The target was a flavodoxin domain-containing protein from Acinetobacter, or possibly one domain of it: ALLFFAAPYIDQNAKPWLITYATQTGVAEQLAWSTATSLQEAHQPVQVKSVQQLTEADLQQHEQILFVISTYGTGEAPDLASNFAKKLLKTNLELQHVKYAVLALGSKEYPDTYCSFGHTVDEWLKNNGAKAFFDIIEVDNANPADIQNWNQALVKATKLDLHAVNIEK

The starting design was a minibinder of 79 residues: DDAEDAGMTEEERRARAERQRRMLTPMAMQLYANYGGTAVGAEIRALMEEFLQVDPLSRRATRRFKRKLKALRRKAEAQ

Predicted complex (target, then binder):
Amino acid sequence: ALLFFAAPYIDQNAKPWLITYATQTGVAEQLAWSTATSLQEAHQPVQVKSVQQLTEADLQQHEQILFVISTYGTGEAPDLASNFAKKLLKTNLELQHVKYAVLALGSKEYPDTYCSFGHTVDEWLKNNGAKAFFDIIEVDNANPADIQNWNQALVKATKLDLHAVNIEK
Amino acid sequence: DDAEDAGMTEEERRARAERQRRMLTPMAMQLYANYGGTAVGAEIRALMEEFLQVDPLSRRATRRFKRKLKALRRKAEAQ
């Protein structure tokens, strides 16, 4: 038996969540794991993967997927997400079974490309038939108020009693 | 404590440590679920047992464990 942590109760009837992230500096990864923590504490089964590890099978096997996507300052995908951008996002898939949301990270210091990779992912999901839980949420430089919008949107969409998602320094 | 703690009260330090520790739960559970039966499984179990000895209110000890967990996750994913 697993002896560390009192293992949290997981609702056996809850559909599993997939959270995937594209990160340059680690902020998107931290937000993805913080979101996973909130869901798990609400008894939801959850898995976290970087977009580098994301497969077509993952998209076919999950009905609820959260995307936490950074944009590099010139509007490009982060370096670690380039295979995702070049390969998976260029395929046509059947994603009508998928409900999703996008948390897009960027910096308004680059206004022409602000959160542009997150919007590219959002458009690709819609073009492949996925249904958004809510409109894309943009975060400027990890601004806490912008992150609070993510917390509020998740609570509203899921009806779950979710603890707030935070960035830890 | 390090420079990141400058100016924080004891209660603020405890709350941060508690939040950081809570985030380790899904990381550890996922690592064990995905790789506990693989070649790195013994290392995963040993790391989980080590965590039982960590002061749950120590931010320093929790950060150290988080680094070990991330390193073992990368090792597991590379096998």
């Amino acid at each position: 038996a697993l002896l560390f942590f009192a293992a949290p109760y997981i609702d056996q009837n809850a559909k599993p969540w997939l959270i995937t992230y594209a990160t340059q500096t680690g902020v998107a990864e931290q937000l993805a794991w913080s979101t996973a923590t909130s869901l798990q504490e609400a008894h939801q089964p959850v898995q976290v993967k970087s977009v580098q590890q994301l497969t077509e099978a993952d998209l076919q096997q999950h009905e609820q997927i959260l995307f936490v996507i950074s944009t590099y300052g010139t509007g490009e995908a982060p370096d670690l997400a380039s295979n995702f951008a070049k390969k998976l996002l260029k395929t046509n898939l059947e994603l009508q079974h998928v409900k999703y949301a996008v948390l897009a990270l960027g910096s308004k210091e680059y206004p022409d490309t602000y959160c542009s990779f997150g919007h590219t992912v959002d458009e690709w999901l819609k073009n492949n038939g996925a249904k958004a839980f809510f409109d894309i949420i943009e975060v400027d430089n990890a601004n806490p108020a912008d992150i609070q919008n993510w917390n509020q949107a998740l609570v509203k969409a899921t009806k779950l009693d979710l603890h707030a998602v935070n960035i830890e320094k | 404590d390090d420079a990141e703690d400058a100016g924080m009260t004891e209660e603020e330090r405890r709350a941060r440590a508690e939040r950081q520790r809570r985030m380790l739960t899904p990381m550890a559970m996922q690592l064990y679920a995905n790789y506990g039966g693989t070649a790195v499984g013994a290392e995963i179990r040993a790391l989980m047992e080590e965590f039982l000895q960590v002061d749950p209110l120590s931010r320093r000890a929790t950060r150290r464990f988080k680094r070990k967990l991330k390193a073992l996750r990368r090792k597991a994913e590379a096998q």

The site combined a helical face of the target, carrying Trp33, Thr37, Gln40 and Glu41, with a strand at Gln47 and Val48, a hydrophobic stretch around Phe4 and Pro8, and a loop bearing Glu168. The binder's first helix made most of the contacts, with Met23, Pro26, Met27 and Gln30 gathered around Trp33. Its second helix met the hydrophobic stretch, and its third added polar contacts. All structures and changes in binding described here came from computer prediction, and none was measured at the bench.

In the first step, R16K/R73A probably left the binder holding the target more tightly, according to the prediction. Arg73, on the third helix, had formed a salt bridge with the target's Glu29, whereas alanine made no steady contact. Position 16, on the first helix, exchanged a faint touch on the target's Glu168 for one on Lys169. Elsewhere, the binder's Gln20 gained a hydrogen bond to Glu168 and its Ala28 settled against the target's Phe5, while Arg19 and Arg59 lost polar contacts with the loop. These exchanges did not clearly explain the gain, but the variant became the working design.

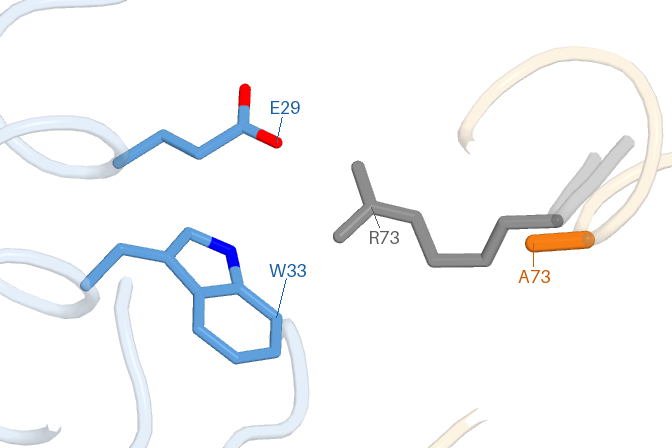
R73A near the target's Glu29 and Trp33, with the old side chain in gray, the new one in orange and target residues in blue. Dashes in these pictures mark polar contacts in a single prediction; the text goes by what most predictions agree on, which may be fewer bonds.

Next came Q20M/M29K, and predicted affinity worsened sharply. On the first helix, Gln20 had hydrogen-bonded to the target's Glu168, which methionine could not do in the same way, and Met29 had rested against the target's Pro8 and Gln40. The variant could not be placed reliably on the target, so the blame could not be divided. It was dropped.

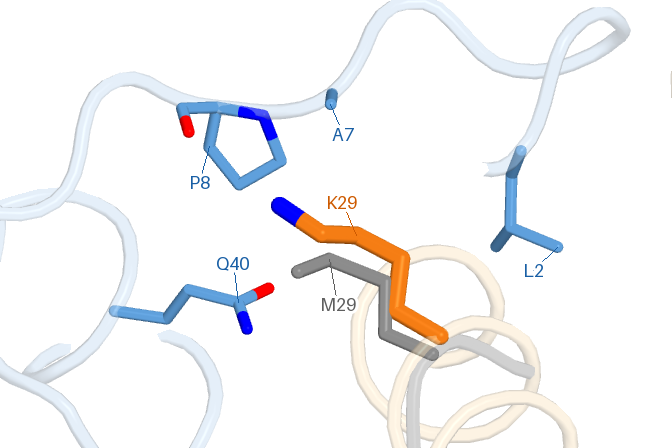
M29K, laid onto the earlier design's pose, beside the target's Leu2, Ala7, Pro8 and Gln40.

The binder was then modified through M29R/E49Q, and its computed affinity fell steeply. Arginine put a charge where Met29 had met Pro8 and Gln40, while glutamine removed one from Glu49, a second-helix residue lying against the target's Phe4. Again no trustworthy complex emerged to show what either replacement did, and the working design stood.

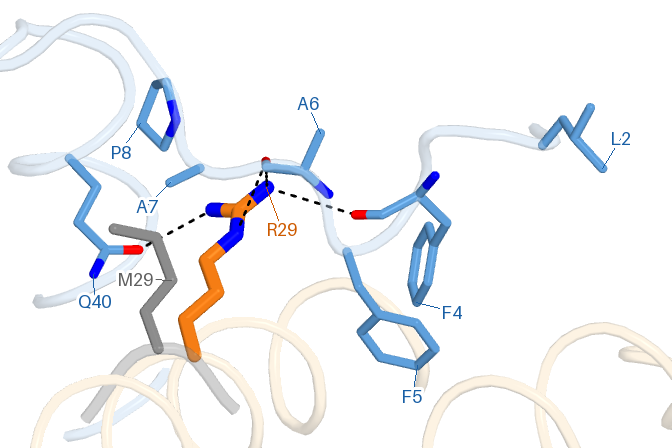
M29R with the target's Leu2, Phe4 to Pro8, and Gln40.

Predicted affinity following T25H/P26L turned out higher. On the first helix, Thr25 had touched the target's Pro8, whereas histidine lay against Phe5, a plausible partner for a flat ring. Pro26 had contacted the target's Trp33, Thr37 and Gln40. Leucine kept Trp33 and Gln40, left Thr37, and reached Ala36 and Val46, suggesting that it filled a hydrophobic hollow between helix and strand. It also restored the backbone NH that proline lacks, which generally suits a helix. The binder's Arg19 gained hydrogen bonds to the target's Ser34, although Gln20 let go of Glu168. Both replacements were carried forward, sharing the credit.

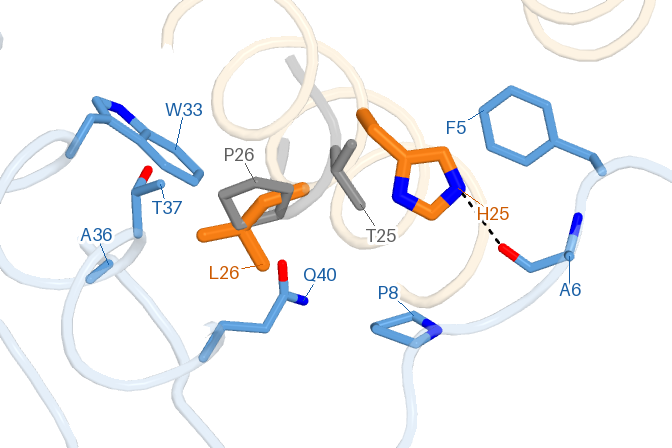
P26L and T25H among the target's Phe5, Ala6, Pro8, Trp33, Ala36, Thr37 and Gln40.

The computed verdict on H25K/N34D/L52N was a loss. Lysine at position 25 still lay on the target's Phe5, but without a ring. Asp34, on the first helix, gave up the slight contact that asparagine had made with the target's Gln47. On the second helix, Leu52 had touched both Phe4 and Phe5, and the polar asparagine met only Phe4. Less hydrophobic cover for these rings may have mattered, and the variant was set aside.

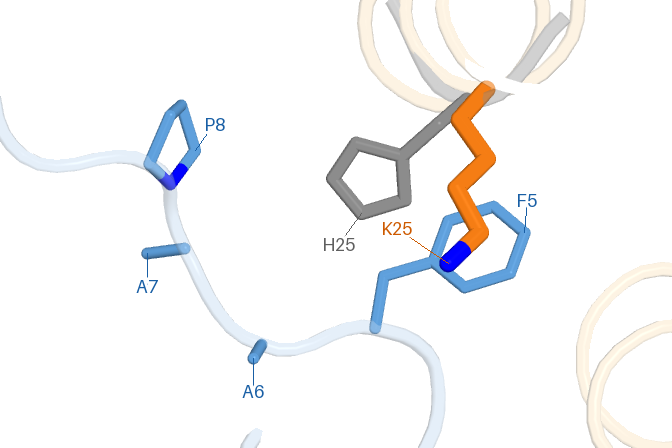
H25K beside the target's Phe5, Ala6, Ala7 and Pro8.

Introducing F51K/E77A greatly decreased predicted affinity. Phe51, on the second helix, had packed against the target's Phe5. Lysine only grazed that ring, and the binder's Met29 and Met48 lost hold of it too. On the third helix, alanine removed the hydrogen bond from Glu77 to the target's Gln53. A new salt bridge from the binder's Lys70 to the target's Glu29 did not compensate. The loosening of the cluster around Phe5 seemed the likelier cause, and neither replacement was kept.

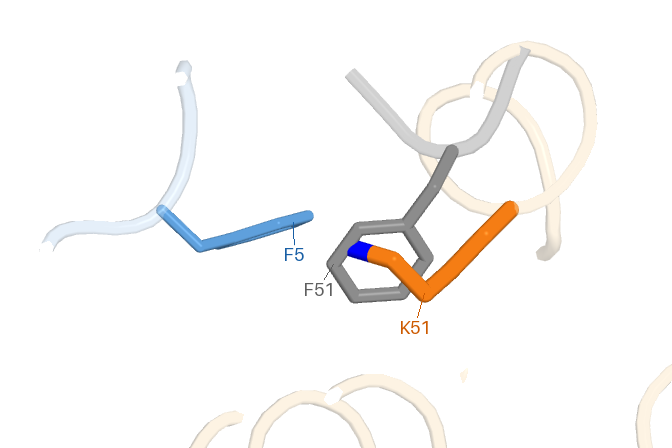
F51K next to the target's Phe5.

H25T/L26A was expected to leave the binder gripping far less tightly, and no dependable pose was found. Threonine took away the ring that had met the target's Phe5, and alanine was presumably too short to span the hollow between Trp33 and Val46. The working design retained His25 and Leu26.

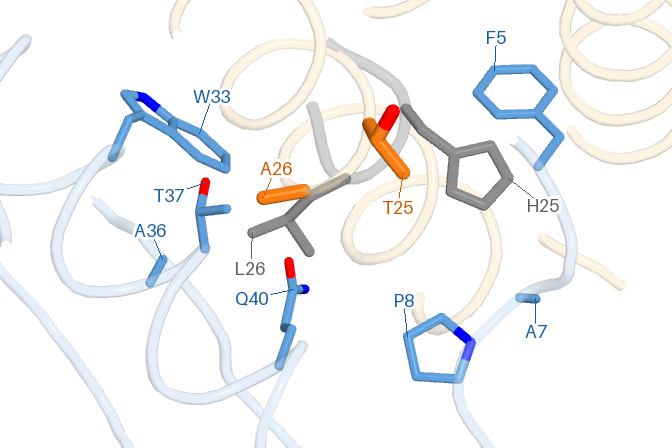
L26A and H25T with the target's Phe5, Ala7, Pro8, Trp33, Ala36, Thr37 and Gln40.

With L26F/R45N, modelled affinity worsened. Position 45, on the second helix, had no lasting target contact before or after. Phenylalanine at 26 kept all of leucine's partners and added the target's Thr37, yet the binder's Arg22 stopped packing on the target's Glu41, and its Gln30 on Val48. The larger ring may have crowded its neighbours, so touching more residues did not mean fitting better. The pair was discarded.

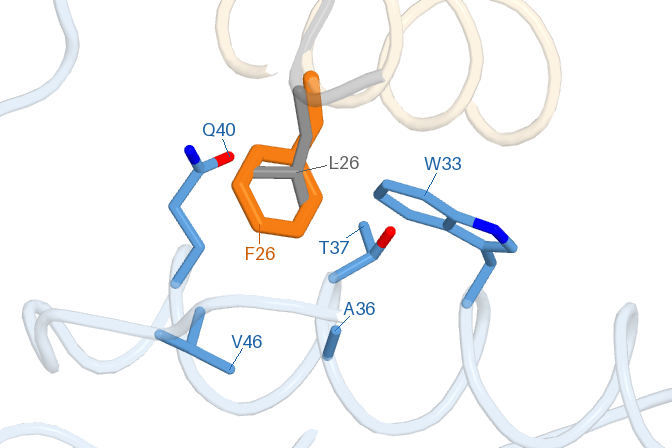
L26F among the target's Trp33, Ala36, Thr37, Gln40 and Val46.

When the binder was altered through G7E/K75A, its predicted affinity held roughly steady. Position 7 lay in a loop and position 75 on the third helix, and neither engaged the target with the old or new residue. Little effect was a natural result, and the working design was unchanged.

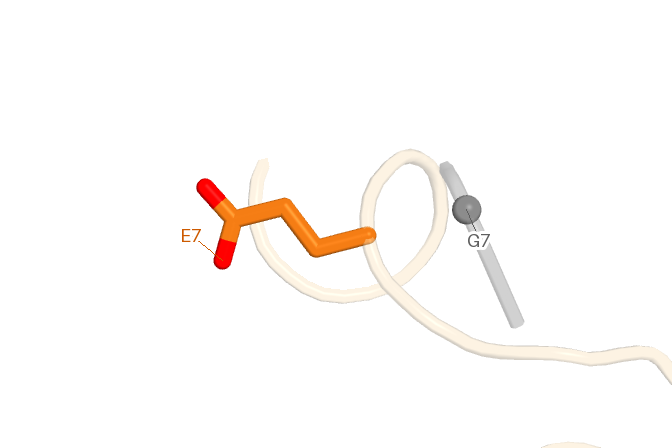
G7E, with no target residue near enough to be drawn.

Computed affinity after K16R/A28L/M29R came out higher. All three positions lay on the first helix. Lys16 had by then formed a salt bridge with the target's Glu168, and the restored arginine both kept it and packed against that residue. The binder's Gln20 and Arg59 also engaged Glu168. Leu28 made firm contact with the target's Phe5, which alanine had only brushed. Met29 had also rested on Phe5, and arginine extended that contact to Ala7 and Pro8, plausibly using the hydrocarbon part of its side chain.

This variant became the working design. M29R had earlier been part of a large predicted loss, alongside E49Q and before His25 and Leu26 were present. Its effect therefore could not be read apart from its companions and surroundings.

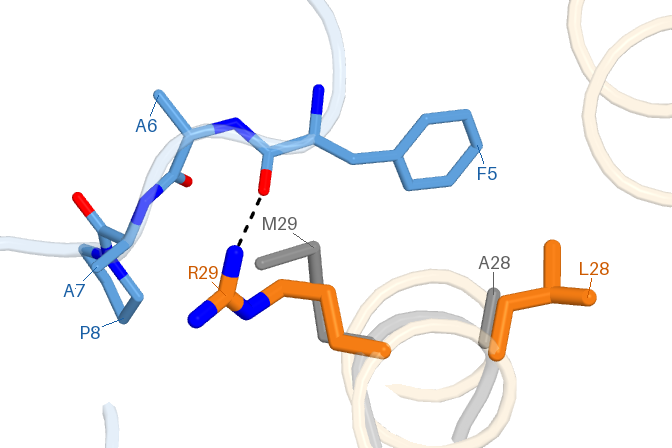
M29R and A28L beside the target's Phe5, Ala6, Ala7 and Pro8.

For L26I/Y35L, the prediction was a heavy loss. Isoleucine touched the target's Trp33, Thr37 and Gln40, much as proline had, but missed Ala36 and Val46. Although it is the same size as leucine, it branches closer to the backbone, which probably limited its reach. At the end of the first helix, Leu35 lost tyrosine's light contact with the target's Gln53, as the binder's Glu77 also lost its own. The variant was not adopted.

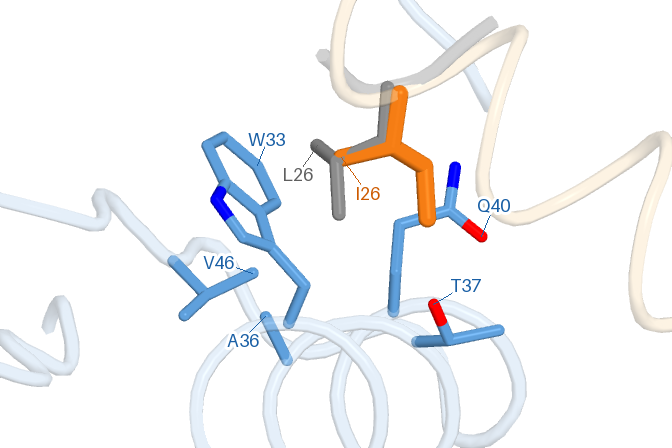
L26I with the target's Trp33, Ala36, Thr37, Gln40 and Val46.

Introducing L26I/R59Q/K70N lowered expected affinity a great deal and left no credible pose. Besides exchanging Leu26, it removed the third-helix charges that had paired Arg59 with the target's Glu168 and Lys70 with its Glu29. Isoleucine was common to this loss and the previous one, which cast suspicion on it without isolating it. The working design stayed.

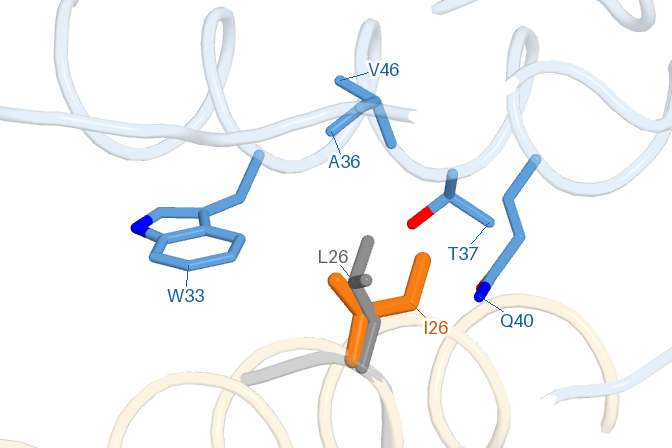
L26I shown against the target's Trp33, Ala36, Thr37, Gln40 and Val46.

R19K/L28R probably made binding much weaker in the model, which could not settle on a complex. Arg19, on the first helix, had hydrogen-bonded to the target's Ser34 and Ser38, lain on Thr37 and formed a salt bridge with Glu41. Lysine kept the charge but lacked the broad guanidinium group that can serve several partners at once. Arginine at 28 put a charge where leucine had covered Phe5. Either could have been responsible, and both were dropped.

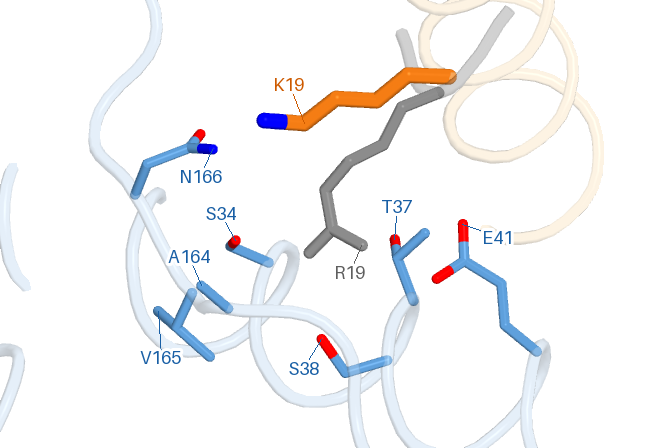
R19K, laid onto the earlier design's pose, near the target's Ser34, Thr37, Ser38, Glu41, Ala164, Val165 and Asn166.

Under R22H/R74S, predicted affinity was about maintained. Histidine at 22, on the first helix, still packed on the target's Glu41 and substituted a hydrogen bond for the salt bridge, apparently an adequate trade. Position 74, on the third helix, had no steady target contact in either form. With no clear gain, the working design remained.

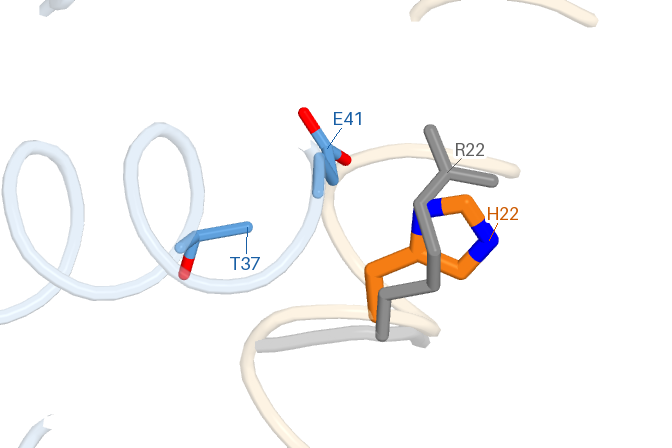
R22H beside the target's Thr37 and Glu41.

The binder was modified through Q20M/M27R, and its computed affinity stayed about level. Methionine at 20 lay against the target's Glu168, as glutamine had. Arginine at 27, also on the first helix, preserved methionine's contact with the target's Trp33 and added a salt bridge to Glu29, while the binder's Arg59 lost its bridge to Glu168. These effects may have cancelled, and the variant was not taken up. Q20M, part of an early large loss, was evidently tolerable in this setting.

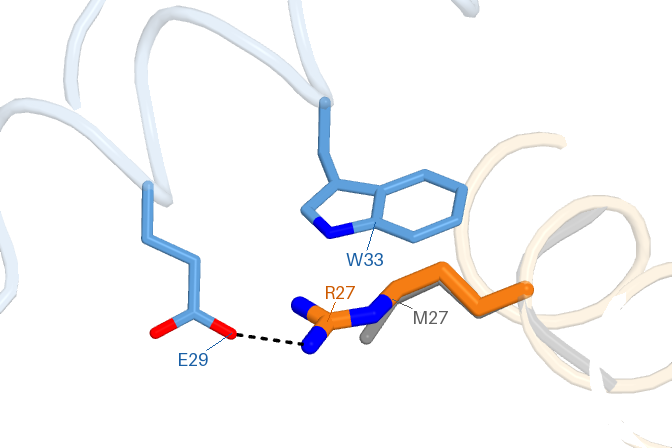
M27R next to the target's Glu29 and Trp33.

The best design overall was the one reached with K16R/A28L/M29R. It differed from the start by T25H/P26L/A28L/M29R/R73A, had a confidently modelled interface, and was predicted to bind far better: DDAEDAGMTEEERRARAERQRRMLHLMLRQLYANYGGTAVGAEIRALMEEFLQVDPLSRRATRRFKRKLKALARKAEAQ

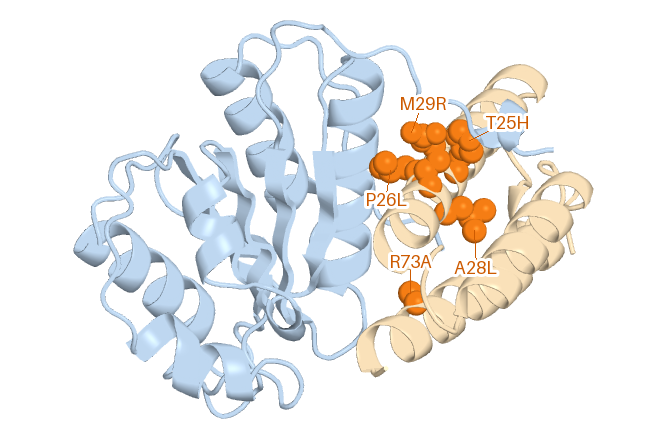
The final complex, with the target in pale blue, the binder in pale orange and side chains that differ from the start as orange spheres.

The predictions favored a binder that covered two hydrophobic areas of this target. The hollow formed by Trp33, Ala36, Gln40 and Val46 was best served by leucine at binder position 26, with Met23, Met27 and Gln30 also around Trp33 and Gln30 hydrogen-bonded to the Val48 backbone. The target's Phe5 was best enclosed by rings and hydrocarbon from His25, Leu28, Arg29, Met48 and Phe51, with Leu52 on the adjacent Phe4. Around these areas, the favored design placed Arg19 against the target's Ser34, Ser38 and Glu41, and matched Glu168 with Arg16 and Arg59, and Glu29 with Lys70. Positions 20, 22 and 27 accepted alternatives that preserved their packing.

Although replacements were never tested singly, the predictions argued against smaller, bulkier or beta-branched residues at 26, positive charges at 28 or 51, a polar residue at 52, and lysine at 19. They favored well-fitted packing over simply adding salt bridges.